The starting design was a 118-residue nanobody, modelled with its three CDR loops against a largely helical surface of the Ltp-like HTH region domain-containing protein of Gordonia mangrovi, a putative lipoprotein exposed on the host cell surface.

Target sequence: MMGMSKQGLIRQLSSDAGDGFSVKDATVAVNHIEQQGDVDWNAEAVEAGQAYLDMMGMSRSGLIQQLTSDAGDQFTLEQATYAADQLGV

Starting nanobody: QVKLEESGGGLVQAGGSLRLSCAASGSTDNILTMGWFRQAPGKEREFVADINLVLDRTYYADSVKGRFTIYRDNYKNTVYLQMNSLKPEDTAVYYCNAKIAHFDEEYWGQGTQVTVSS

The predicted pose of the binder on its target:
């Protein structure tokens, strides 16, 4: 359901019309959540990957490419690889 | 075999608003993202905004943040771009884009002209 990377969450919080924080303020908020231990980015990558696989077919390389896309999900390669492994692709 | 049909372009004075629409038809089940690019005369086509239809997330170019909003109709394969506070620099042909799963297919509309007079 969530399935957001750190950079993706920062971008989402700073990008939405009407709800936008500055990038600086969004980064501070997300760093706080991370420092509190309230988020597991590997688990988020698995959630996003599962959503893609549930909605459409993807190869391992396609899934990793989507999860790491600079213009899109922005997970690290390590996180995307973890997700692909956990999801059996 | 996805077709994209844009509408809503036109001529508007600076400070005005327009709403672009892009309707997708054909084999739409595997569309991952839909979005907008624009191209001004003599310039490269540039990203404006997109929406991920699986995760329901939006992303905007810095030049349009706070002025443009992308959203979709959940009951139709249609995305909209609400463009507010338009500037002459926004003058361009706006192209709808759809990316298909696996990143091996991409579709483009014919484009719709947006002209912002000063």
């Amino acid at each position: 359901m969530m399935g957001m990377s750190k950079q993706g969450l920062i971008r989402q919080l700073s990008s939405d019309a009407g709800d936008g924080f500055s990038v600086k303020d969004a980064t501070v908020a997300v760093n706080h959540i991370e420092q509190q231990g309230d988020v597991d980015w590997n688990a988020e990558a698995v959630e996003a990957g599962q959503a893609y696989l549930d909605m459409m077919g993807m190869s391992r390389s396609g899934l990793i490419q989507q999860l790491t896309s600079d213009a899109g999900d922005q997970f690290t390669l390590e996180q995307a690889t973890y997700a692909a492994d956990q999801l059996g692709v | 075999q996805v077709k994209l049909e844009e509408s809503g372009g036109g001529l508007v004075q600076a400070g005005g608003s327009l709403r672009l629409s892009c309707a997708a038809s054909g084999s739409t089940d595997n569309i991952l993202t839909m979005g907008w690019f624009r191209q001004a005369p003599g310039k490269e086509r540039e990203f404006v905004a997109d929406i991920n239809l699986v995760l329901d997330r939006t992303y905007y170019a810095d030049s349009v943040k706070g002025r443009f909003t992308i959203y979709r109709d959940n009951y139709k394969n249609t995305v909209y771009l609400q463009m507010n506070s338009l500037k002459p620099e926004d003058t361009a042909v706006y192209y709808c884009n759809a990316k298909i799963a696996h990143f091996d297919e991409e579709y483009w509309g014919q484009g719709t002209q947006v002209t912002v007079s000063s």

Numbering ran sequentially along each chain, without an antibody scheme. All structures and effects came from computed assessments of the interface, and none from experiment.

Much of the contact centred on the target's Tyr52, which hydrogen-bonded to the binder's Asn52 and lay against its Leu32, Val54 and Leu55. On one side, binder Arg57 and Tyr59 met the target's N-terminal loop and Arg11, respectively. On the other, Ala101 and Phe103 of CDR3 met target Met56 and the Gln65–Gln66 pair. Each variant below carried substitutions in the binder and was compared with the best design so far, the template.

The first variant changed leucine 32 to isoleucine in CDR1, and the modelled interface improved. The residue kept its contacts with target Tyr52 and Gln66 and added Met56, so branching nearer the backbone apparently suited this largely nonpolar patch. This became the template.

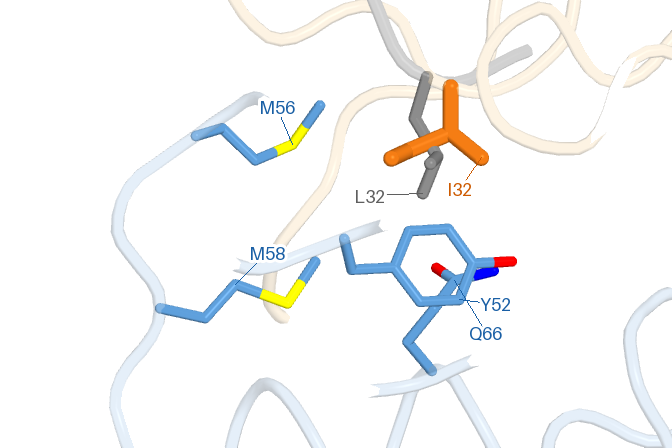
Leucine 32 to isoleucine, with the old side chain gray, the new one orange, and target Tyr52, Met56, Met58 and Gln66 blue. Here and below, any dashes link polar atoms that lie close in one sampled model; the description keeps to bonds found in a majority of the models.

Asparagine 52 to lysine, arginine 57 to glutamate and phenylalanine 103 to leucine together made the interface deteriorate sharply. No reliable pose emerged. Asn52 had hydrogen-bonded to target Tyr52, and Arg57 to the backbone of Met2 and Gly3. Glutamate cannot donate such bonds, but the blame could not be apportioned.

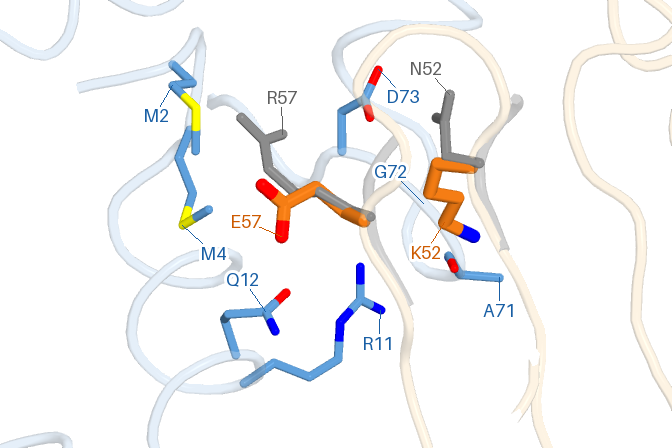
Arginine 57 to glutamate and asparagine 52 to lysine, overlaid on the earlier pose near target Met2, Met4 and Asp73.

Alanine 101 to serine left the interface essentially unchanged. Either small side chain only grazed target Met56 and Met58, and the template kept alanine.

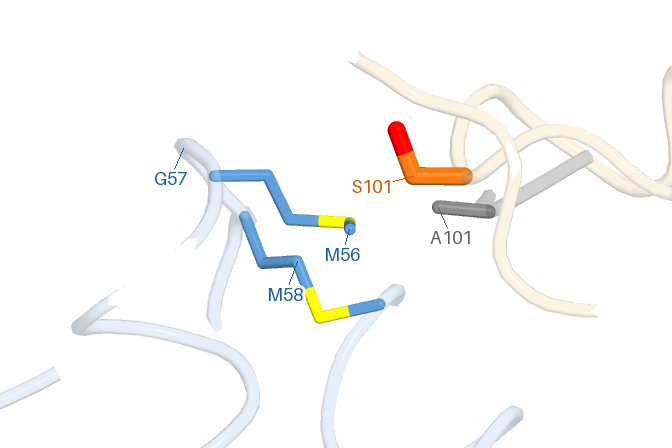
Alanine 101 to serine, beside target Met56, Gly57 and Met58.

With leucine 55 to tyrosine, alanine 101 to aspartate and phenylalanine 103 to tryptophan, the interface deteriorated severely. The model could not place the binder with confidence. A charge beside the target's methionines could have been costly, as could larger side chains near its Tyr52 and Gln65.

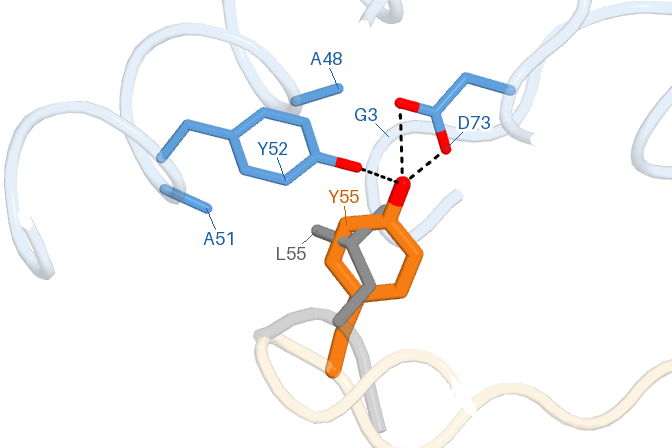
Leucine 55 to tyrosine, near target Ala48, Ala51 and Tyr52.

Next came asparagine 52 to histidine and leucine 55 to methionine in CDR2, and the interface deteriorated. Histidine kept the hydrogen bond to target Tyr52 and also leaned on it, while methionine added target Ala51 to leucine's contacts. However, binder Arg57 lost its bond to the Gly3 backbone. The contacts gave no clear explanation.

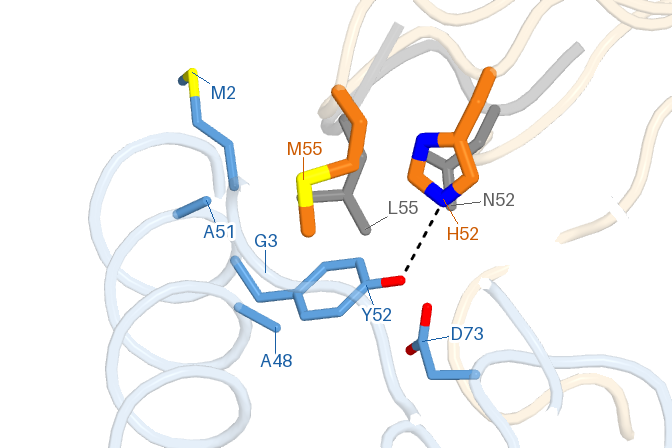
Leucine 55 to methionine and asparagine 52 to histidine, near target Gly3, Ala51 and Tyr52.

Changing tyrosine 59 to leucine and phenylalanine 103 to proline improved the interface. Tyrosine had rested on target Arg11, and leucine reached Gln12 as well, plausibly lying along the hydrocarbon portions of both. Proline only brushed target Gln65, where phenylalanine had packed, but may have stiffened CDR3. Both were carried forward.

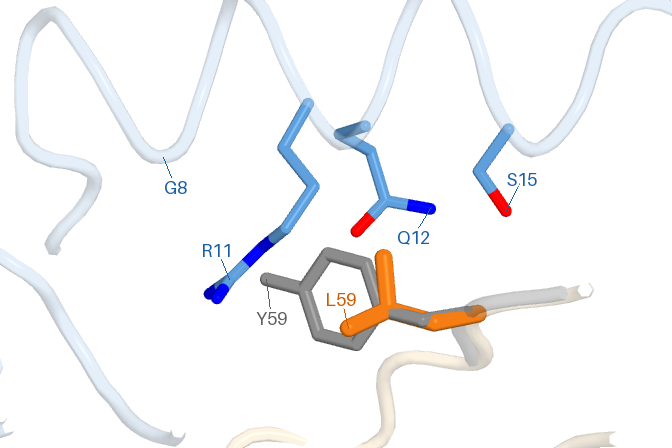
Tyrosine 59 to leucine, beside target Arg11, Gln12 and Ser15.

On that template, leucine 55 to phenylalanine, isoleucine 100 to threonine and alanine 101 to serine brought an improvement. Leucine had by then touched only target Tyr52, whereas phenylalanine also covered Ala48 and Ala51, whose small side chains plausibly left room for a ring. Ser101 met target Met56 as well as Met58, and position 100 made no lasting contact before or after.

Elsewhere, binder Pro103 settled against target Ser61 and the backbone of binder Asp104 bonded to Gln65, although Arg57 lost its bond to Gly3. No substitution could be credited alone, and all three entered the template.

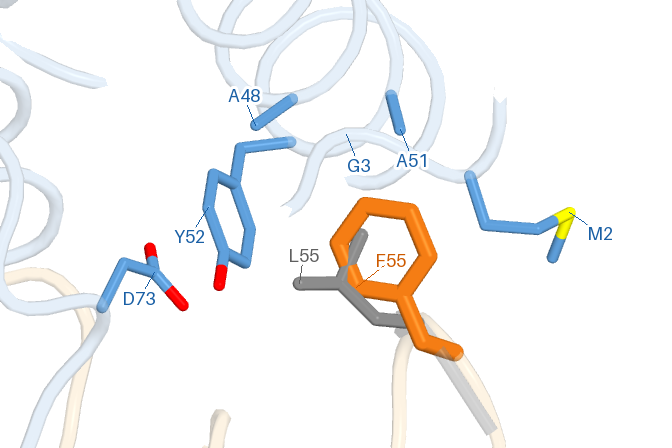
Leucine 55 to phenylalanine, against target Ala48, Ala51 and Tyr52.

Asparagine 52 to arginine, paired with leucine 59 to tyrosine, caused a steep deterioration. The pose became uncertain. Tyrosine had been accommodated at 59 in earlier designs, so suspicion fell more on the long, charged arginine replacing a compact hydrogen-bond partner of target Tyr52.

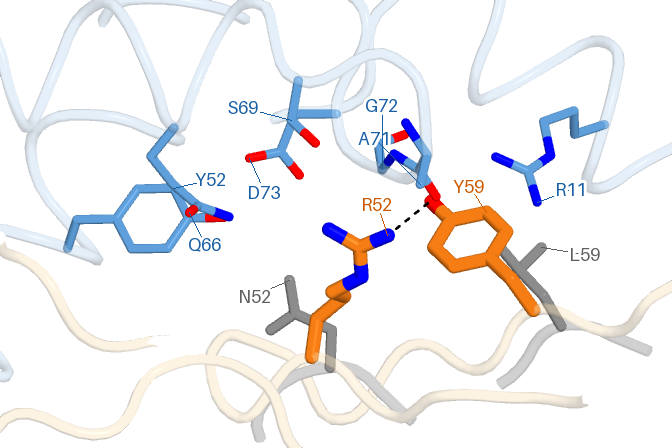
Asparagine 52 to arginine and leucine 59 to tyrosine, near target Tyr52 and Arg11.

After isoleucine 32 to valine and leucine 59 to arginine, the interface deteriorated greatly. There was no dependable pose to inspect. Valine may have been too short to span target Tyr52, Met56, Met58 and Gln66 as isoleucine did, and arginine may have been repelled by target Arg11.

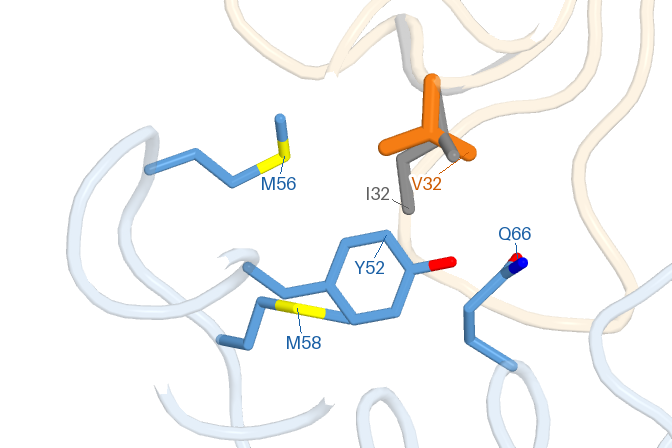
Isoleucine 32 to valine, overlaid on the earlier pose among target Tyr52, Met56, Met58 and Gln66.

Serine 101 to alanine with proline 103 to aspartate made the interface deteriorate markedly. Alanine retained the target's methionines, but aspartate found no stable partner where proline had lain on Ser61 and Gly62, and the backbone bond from binder Asp104 to Gln65 disappeared. Since alanine and serine had earlier been interchangeable, aspartate was the likelier cause.

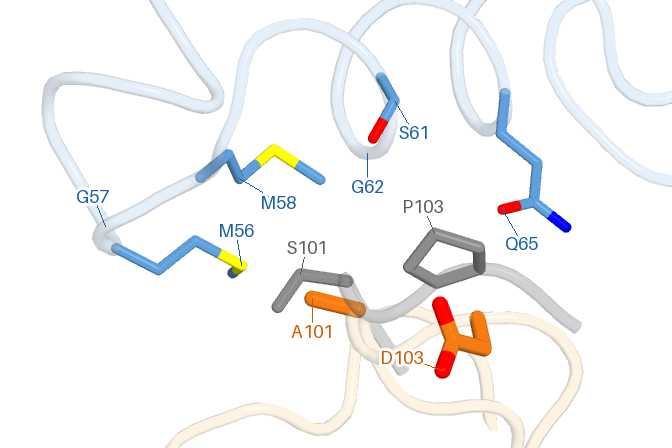
Serine 101 to alanine and proline 103 to aspartate, near target Met56, Met58, Ser61 and Gly62.

Proline 103 to threonine, on its own, led to a deterioration. Threonine hydrogen-bonded to target Ser61 and the Gly62 backbone, and binder Ser101 gained a bond to the Gly57 backbone. Such bonds must pay for displacing water, and these apparently did not make up for proline's fit and rigidity.

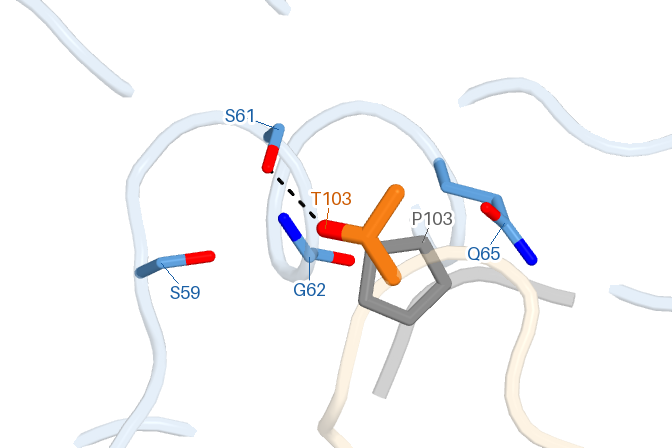
Proline 103 to threonine, beside target Ser61, Gly62 and Gln65.

When isoleucine 32 was changed to threonine, the interface deteriorated. Threonine stayed against target Met56 and Gln66 and hydrogen-bonded to the latter, but no longer reached Tyr52 or Met58. Nonpolar coverage seemed to be worth more here than the polar bond.

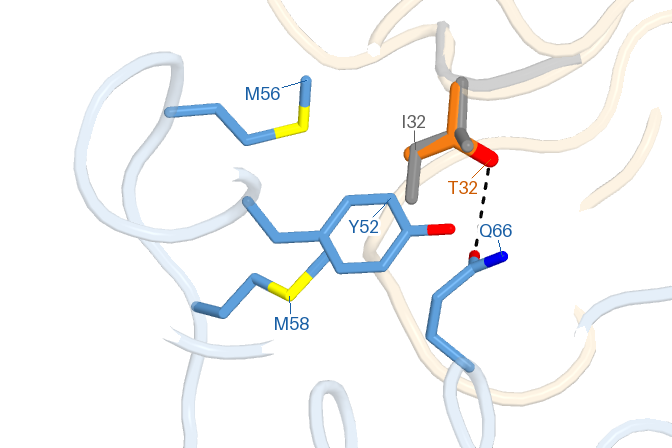
Isoleucine 32 to threonine, among target Tyr52, Met56, Met58 and Gln66.

Serine 101 to leucine produced a large deterioration. Leucine reached beyond the target's methionines to Tyr52 and Gln66, which binder Ile32 already covered. Ile32 exchanged target Met56 for Met55, Pro103 left Ser61, and Asp104 lost its backbone bond to Gln65. The extra bulk had probably pushed its neighbours out of place.

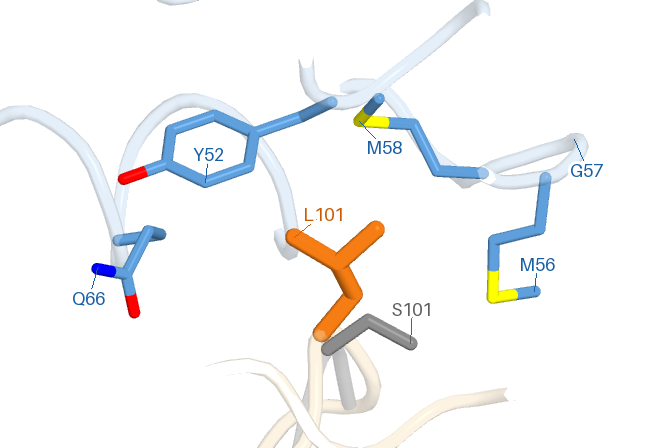
Serine 101 to leucine, near target Tyr52, Met56, Met58 and Gln66.

Combining isoleucine 32 to arginine, valine 54 to alanine and leucine 59 to lysine, the next variant saw its interface deteriorate drastically. No convincing pose was found. Any of the three might have contributed: a charge in the methionine patch, less packing on target Ala51, Tyr52 and Met55, or a positive charge beside Arg11.

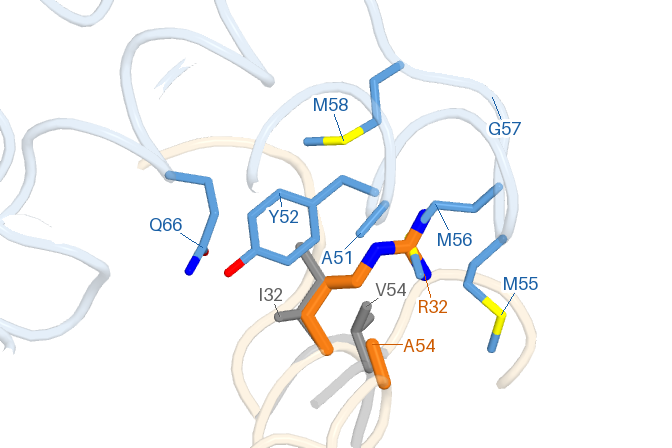
Isoleucine 32 to arginine and valine 54 to alanine, overlaid on the earlier pose near target Tyr52, Met55 and Met56.

Asparagine 30 to alanine, isoleucine 32 to aspartate and leucine 59 to phenylalanine resulted in a heavy deterioration. The binder's placement was left in doubt. Asn30 had only skimmed target Met56 and Gly57, and an aromatic ring had fitted at 59 before, so a carboxylate in isoleucine's nonpolar site was the leading suspect, though it was not tested alone.

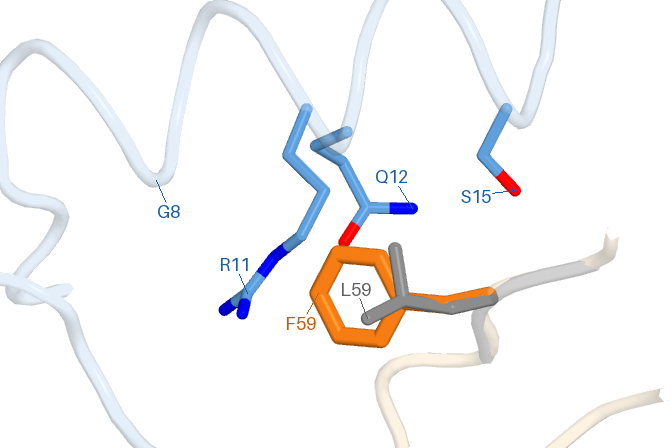
Leucine 59 to phenylalanine, overlaid on the earlier pose beside target Arg11 and Gln12.

Returning proline 103 to phenylalanine made the interface deteriorate. The ring lay on target Gln65 instead of Ser61 and Gly62, and binder Asp104 lost its backbone and side-chain bonds to that glutamine. Proline thus mattered in its own right, perhaps by positioning its neighbour.

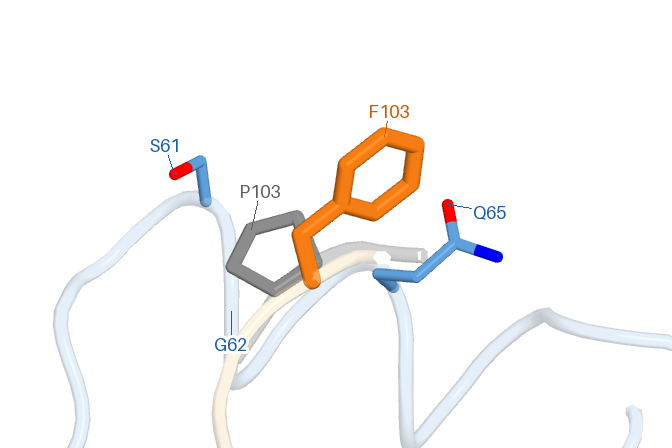
Proline 103 to phenylalanine, near target Ser61, Gly62 and Gln65.

With phenylalanine 55 to valine and proline 103 to glutamate, the interface deteriorated. Valine scarcely reached target Ala51 and gave up Ala48 and Tyr52. Glutamate bonded to target Ser61 and lay on Gln65 but lacked proline's constraint. Either change could have been responsible.

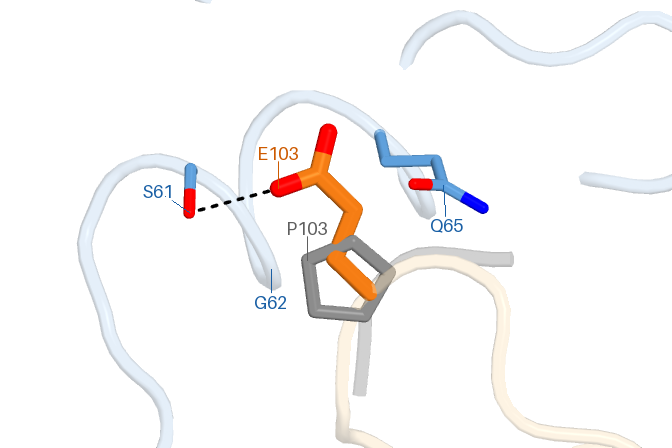
Proline 103 to glutamate, near target Ser61, Gly62 and Gln65.

The best design was therefore the seventh variant, carrying Ile32, Phe55, Leu59, Thr100, Ser101 and Pro103. Its modelled interface was confidently placed and greatly improved over the start.

Final nanobody: QVKLEESGGGLVQAGGSLRLSCAASGSTDNIITMGWFRQAPGKEREFVADINLVFDRTLYADSVKGRFTIYRDNYKNTVYLQMNSLKPEDTAVYYCNAKTSHPDEEYWGQGTQVTVSS

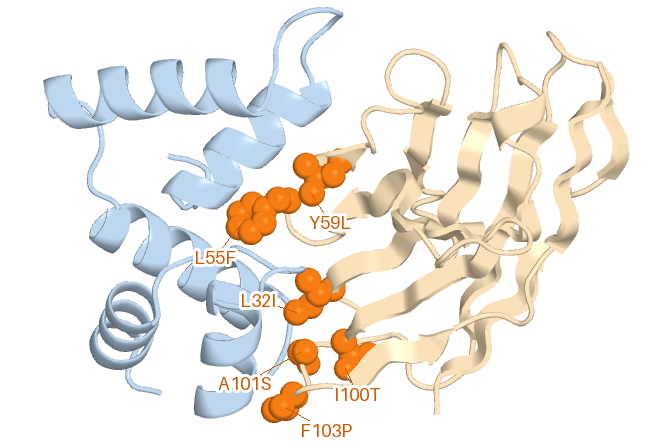
The final complex, with the target pale blue, the binder pale orange and side chains that differ from the start as orange spheres.

Taken together, the predictions favored nonpolar cover around the target's Tyr52 and nearby methionines, supplied by isoleucine at binder position 32, valine at 54 and phenylalanine at 55, with asparagine at 52 as a compact hydrogen-bond partner. Along the target's N-terminal region, the preferred design had Arg57 bonding to the Met2 backbone and Leu59 lying on Arg11 and Gln12, supported by hydrogen bonds from binder Thr58, Tyr60 and Lys65 to target Gln12, Ser15 and Ser14, respectively. In CDR3, the predictions favored a small residue at 101 and proline at 103, with Asp104 bonding to target Gln65.

They argued against bulk at 101 and against trading the packing at 32 or 103 for hydrogen bonds. Less directly, since those substitutions came in groups, they also disfavored charges at 32, 52 and 103, and a positive charge at 59 beside the target's Arg11.